# Side-chain substitutions in a minibinder against an XdhC-CoxI domain protein

The target was an XdhC-CoxI domain-containing protein from the Terrabacteria group.

Target sequence: MDQMQLIKRTLDIRKGGEKAALATIIRTKGSTPRKTGSRMIVFPCGRVEGTIGGGCGEAEVIEEAFQVIQTNTPSQKRVDLTKGLFYEDGGICGGIMDVFIEPI

Starting binder sequence: MDEEVKRRIEKIKILAENGKEIGPGFARPFSNFALDTLALILEKYKDDPKEQEKLALKVWALSTEFRRKAYQ

All structures and all effects of sequence changes were inferred from computational predictions rather than measured.

## Binder helices 2 and 3 and the target's N-terminal helix

The first mutant combined R28M in binder helix 2 with W60V in helix 3, and its predicted binding was stronger. M28 gave up arginine's hydrogen bond to the target's N72 backbone but lay against P103 as well as P74. The much smaller V60 still touched target I7 and R39, without tryptophan's hydrogen bonds to Q3 and R39. Elsewhere, binder T64 exchanged a hydrogen bond to target R39 for contact with I26. Neither substitution could be credited alone, and both were carried forward in the new parent, the best design so far.

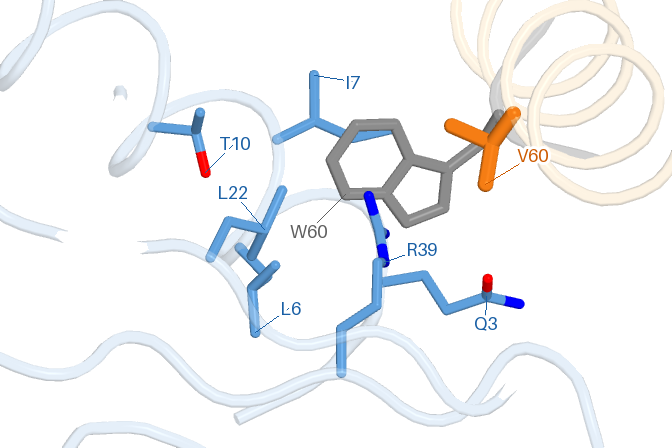
W60V near target Q3, I7 and R39, with the old side chain in gray, the new one in orange and target residues in blue. In every panel, a dashed line is a polar contact in that particular model; the text follows the consensus of the predictions, so the two can differ.

L57K, in helix 3, weakened predicted binding. Lysine rested against target Q3 just as leucine had, so the contacts did not explain the loss. L57 was retained.

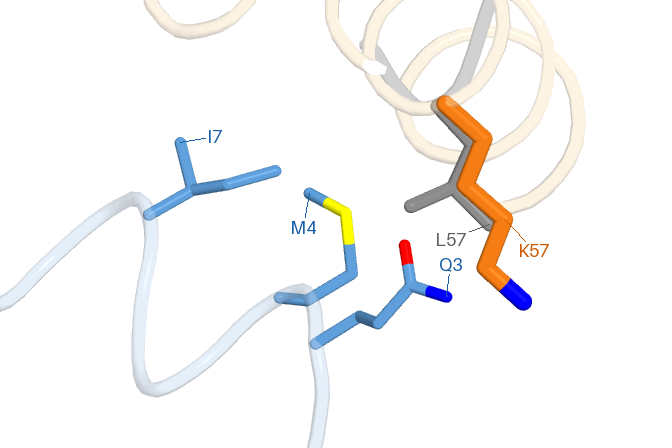
L57K beside target Q3, M4 and I7.

The neighboring substitution A56V was predicted to be damaging. Valine kept alanine's contact with target M4 and also reached I7, but binder L38 lost its contact with I7, and binder V60 parted from both I7 and R39. In this parent, the added contact may have come at the expense of the surrounding fit.

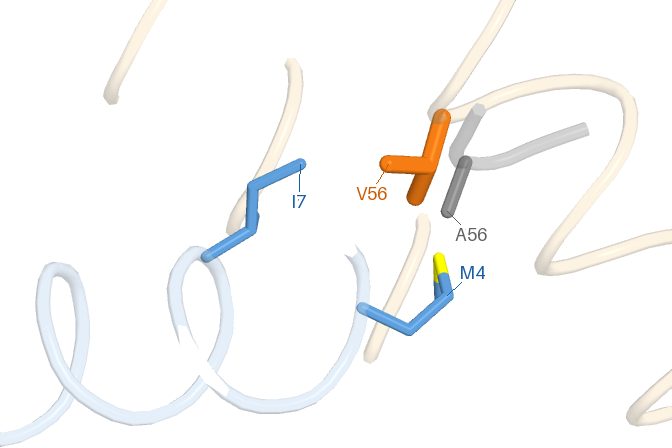
A56V with target M4 and I7.

Pairing L38E in helix 2 with Q72G at the binder's C-terminus made predicted binding far weaker. Glutamate took leucine's place against target I7, while binder residue 72 only grazed target R27 before and after. Binder Y71 also lost its backbone hydrogen bond to R27, and binder A27 its contact with target F100. Stripping water from a charge to set it against a hydrocarbon surface is costly and was a plausible cause, although a more flexible terminus could have contributed.

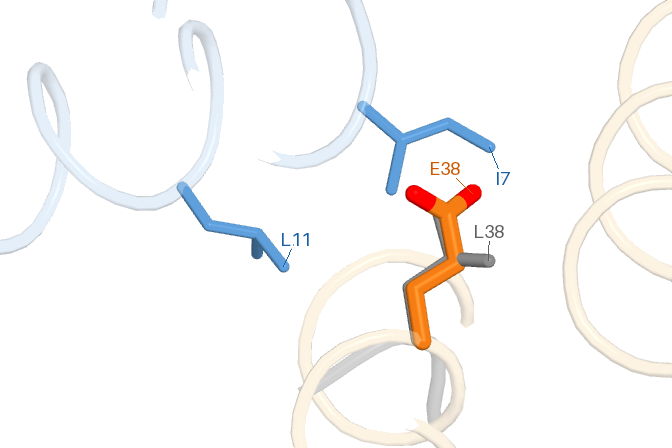
L38E next to target I7 and L11.

## Helix 2 and the surface around target R14, P74 and E102

With L35F, in the middle of helix 2, predicted binding became stronger. Leucine had touched only L11 and R14 on the target helix. Phenylalanine kept both and extended to T10, L22, E102 and I104, while binder L42 gained contact with target I7. The broad ring probably filled space between the target's helix and strands that leucine had left open. This mutant became the parent.

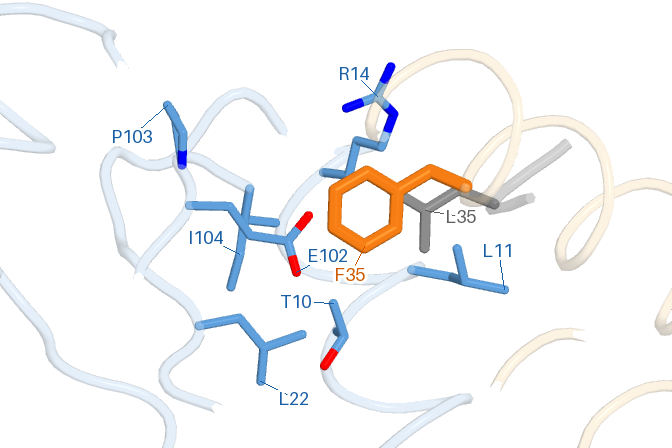
L35F among target T10, L11, R14, L22, E102 and I104.

The reversion M28R left predicted binding essentially unchanged. Like methionine, arginine lay along target P74 and P103. It added hydrogen bonds to N72 and the P103 backbone, but brought its positive charge close to target R14, so attraction and repulsion may have offset each other. The parent kept M28.

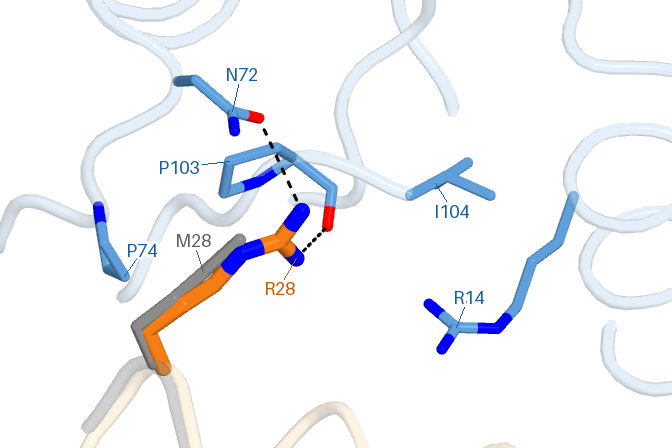
M28R with target R14, N72, P74 and P103.

When M28R was combined with S31T, one helical turn away, predicted binding was weaker. R28 now touched only target P74. T31 preserved serine's hydrogen bond to target E102, but binder F35 lost contact with L22 and E102, and binder A27 with F100. Because M28R alone had been tolerated in the same parent, the comparison implicated threonine, by itself or together with arginine. Its extra methyl group may have altered the seating of the helix in this combination.

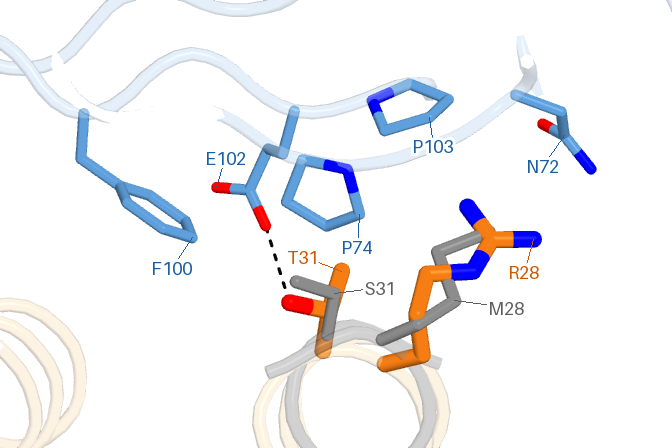
M28R and S31T facing target P74, F100, E102 and P103.

The helix 2 pair A27V and L38M was predicted to be tolerated, without benefit. Valine met target P74 and F100 as alanine had, and methionine kept leucine's contact with target I7 but not L11. Both sites evidently had room for another nonpolar side chain. Binder Y71 again lost its backbone hydrogen bond to target R27, suggesting that this loss alone had not caused the large decline with L38E and Q72G.

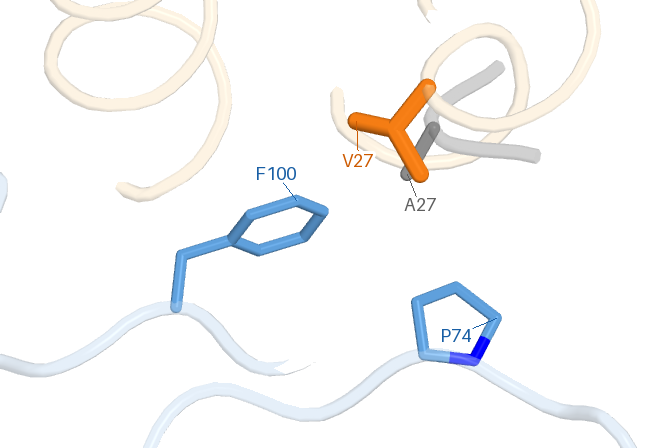
A27V beside target P74 and F100.

D36Y made no appreciable difference to predicted binding. The helix 2 aspartate had formed a salt bridge with target R14, whereas tyrosine found no consistent partner. The bridge therefore appeared dispensable, as ion pairs often are when water competes for both charges. The parent was unchanged.

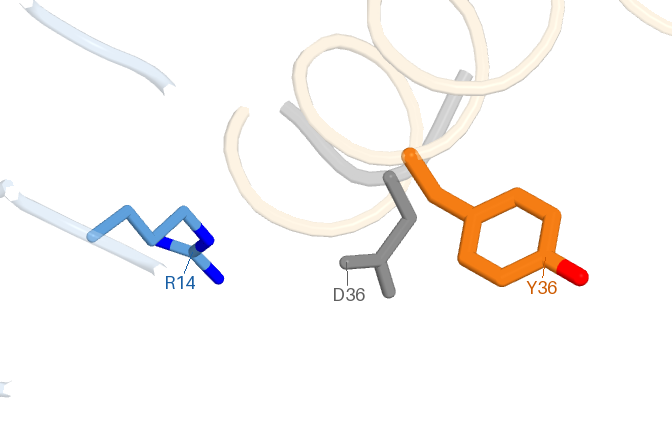
D36Y and target R14.

## Contacts with target M4, I26 and F100

In helix 3, A56L was predicted to be neutral and was not adopted. Leucine reached target I7 in addition to M4, and binder L57 gained contact with M4. However, binder L38 and L42 lost contact with I7, and F35 with target L11. Enlarging residue 56 again redistributed the packing. Since leucine is larger than valine, size alone seemed unlikely to explain the earlier A56V result; side-chain shape or the different parent may have mattered.

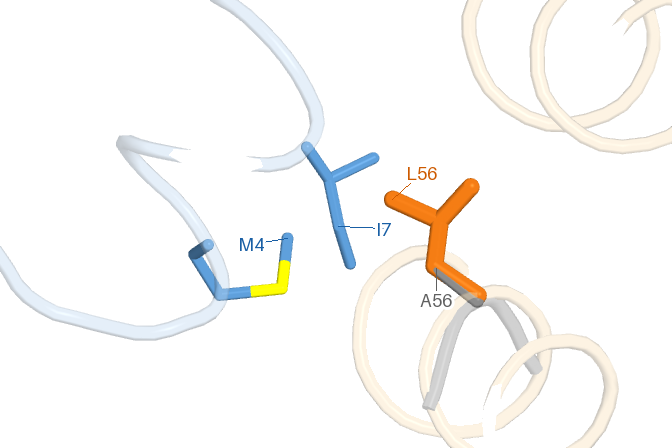
A56L near target M4 and I7.

Farther along helix 3, R67Y was predicted to be advantageous. Arginine had lain across I26 and F100 on the target's strands and formed a salt bridge with E102. Tyrosine kept the same partners, with a hydrogen bond replacing the bridge. An uncharged, more hydrophobic side chain probably suited the I26 and F100 surface better. Y67 was incorporated into the parent.

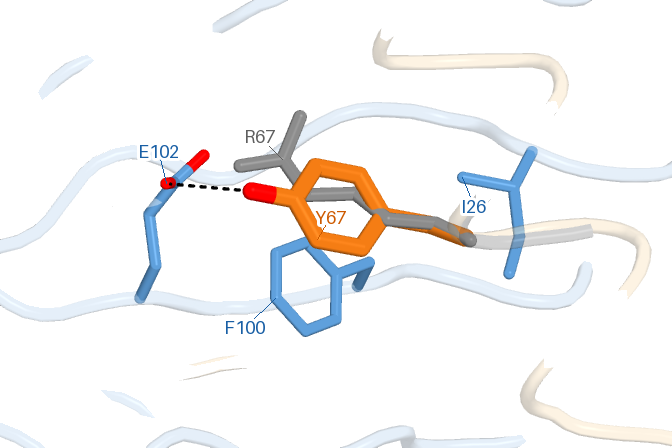
R67Y with target I26, F100 and E102.

Predicted binding held steady with S31V in helix 2. Valine replaced serine's hydrogen bond to target E102 with van der Waals contacts to F100 and E102, and binder Y67 also lost its hydrogen bond to E102. New packing may have compensated for the polar losses. The result argued against a general ban on branched side chains at position 31, although the parent had changed since S31T. Serine stayed.

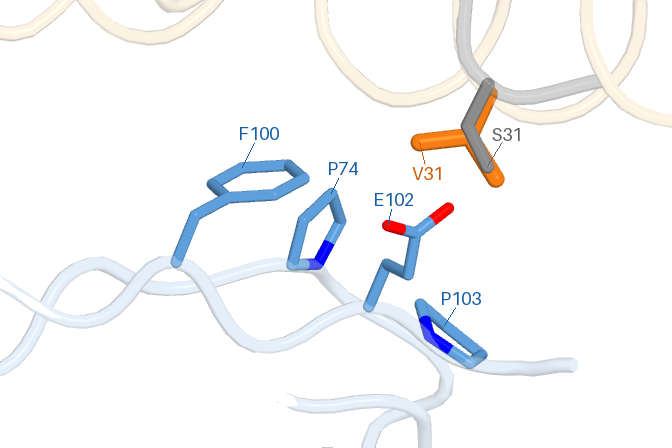
S31V amid target P74, F100, E102 and P103.

Y67L was predicted to bind about as well as the parent. Leucine covered target I26 and F100 but could not hydrogen bond to E102, and binder Y71 gained contact with I26. This supported the inference that tyrosine's advantage over arginine came from hydrophobic contact or removal of the charge, with neither the ring nor the hydroxyl essential. Y67 was kept.

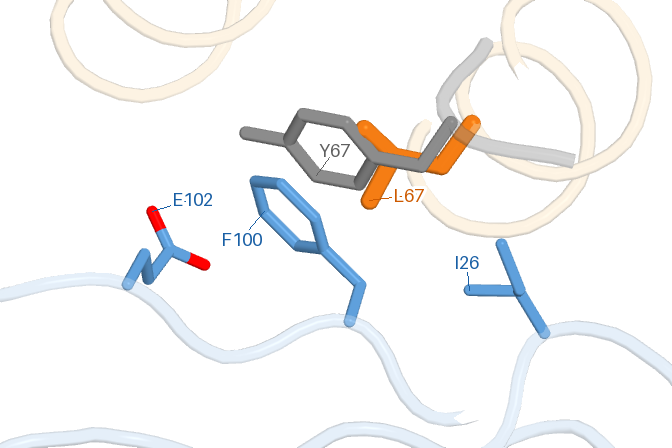
Y67L alongside target I26, F100 and E102.

Together, the helix 3 substitutions A56I and R68E had little effect on predicted binding. Isoleucine added target I7 to the existing M4 contact, and binder L38 again lost touch with I7. Glutamate preserved arginine's contact with target I26 and the backbone hydrogen bond to R27, and added a salt bridge to R27. Either both changes were neutral or their effects cancelled, and neither was carried forward.

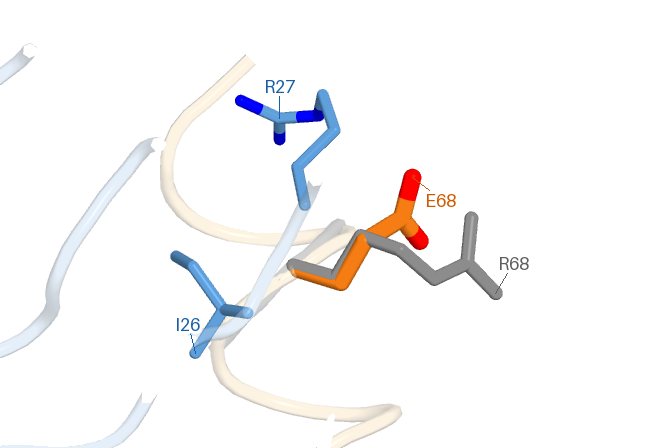
R68E beside target I26 and R27.

## Helix 2 along target I7, L11 and R14

L38I was predicted to be tolerated but offered no gain. Leucine had nestled against target I7 and L11, whereas its isomer only brushed them. Close packing at this site thus seemed unnecessary in this parent, at least while the side chain stayed nonpolar.

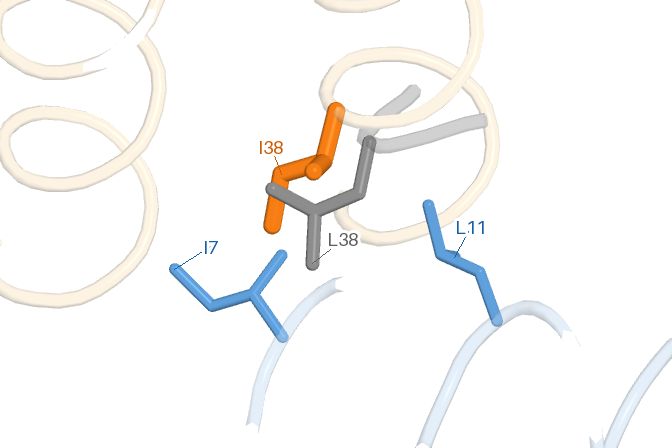
L38I facing target I7 and L11.

M28R, now made in the parent containing Y67, left predicted binding about the same. Methionine had touched target N72, P74 and P103. Arginine kept the proline contacts and hydrogen bonded to N72 and the P103 backbone, again near the like charge of target R14. The repeated equivalence hinted that W60V had supplied the gain in the first mutant, although it was never tested alone.

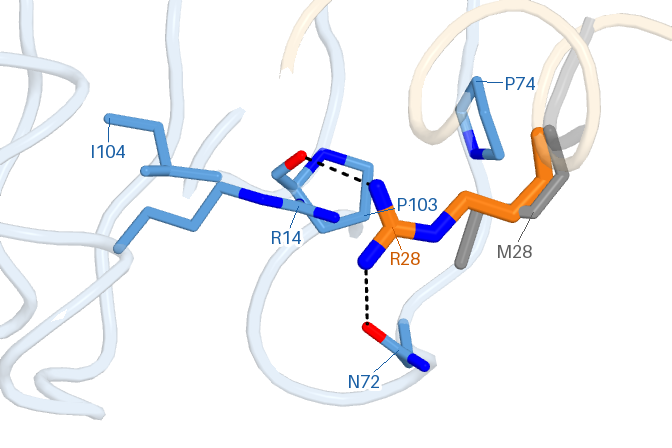
M28R near target R14, N72, P74, P103 and I104.

The mutant carrying F35Y and D36N was predicted to bind comparably to the parent. Tyrosine retained phenylalanine's target contacts except L22 and formed a hydrogen bond to E102, while binder Y67 lost its own bond to that glutamate. Asparagine gave up the salt bridge and made only marginal contact with target R14. One donor to E102 had apparently replaced another, and the bridge again seemed expendable. Neither substitution was adopted.

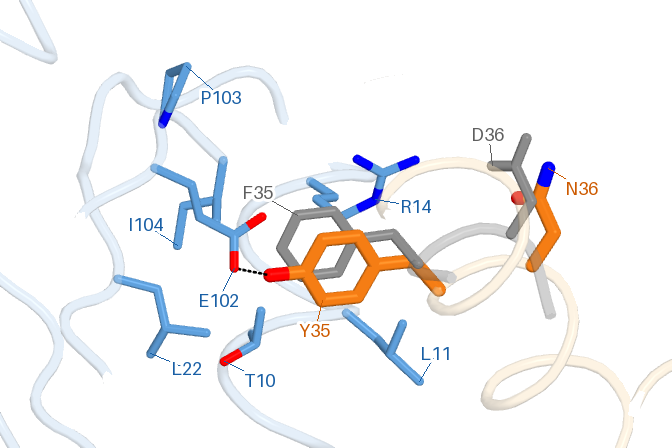
F35Y and D36N with target T10, L11, R14, L22, E102 and I104.

## The interface as a whole

The best design carried R28M, L35F, W60V and R67Y. Its predicted binding was far stronger than that of the starting binder, and its interface was modelled with confidence.

Final binder sequence: MDEEVKRRIEKIKILAENGKEIGPGFAMPFSNFAFDTLALILEKYKDDPKEQEKLALKVVALSTEFYRKAYQ

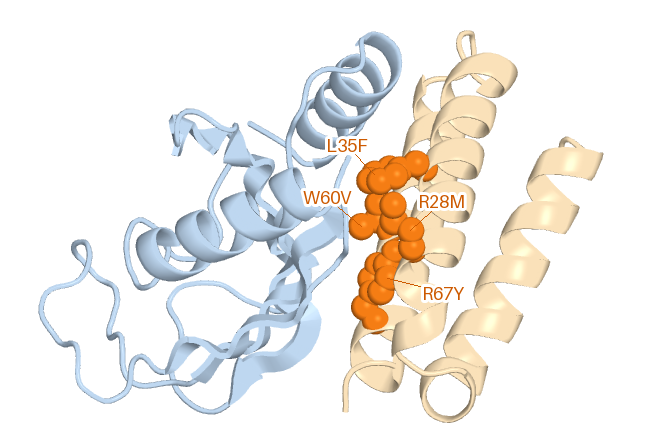
The final complex, with the target in pale blue, the binder in pale orange and side chains that differ from the start as orange spheres.

The predictions favored a binder that covered the target's helix and adjoining strands with well-fitted hydrophobic side chains. The clearest preferences were an aromatic ring at binder position 35, spanning target L11, R14 and I104, and tyrosine or leucine at 67, over target I26 and F100. Nonpolar residues at 38 and 60 met target I7, with valine at 60 probably preferable to tryptophan. Position 28 accepted methionine or arginine against the target's prolines.

Polar contacts appeared more negotiable: the salt bridge from binder D36 and the hydrogen bonds from S31 and Y67 could be lost without a net predicted penalty. Binder N32, bonded to target R14, and Y71, against target Q76 and F100, were never varied, so their importance remained untested.

The predictions disfavored lysine at 57 and valine at 56, where no larger residue tried improved on alanine. On the less direct evidence of paired substitutions, they also argued against threonine at 31 alongside arginine at 28 and, most strongly, against glutamate at 38 together with a C-terminal glycine.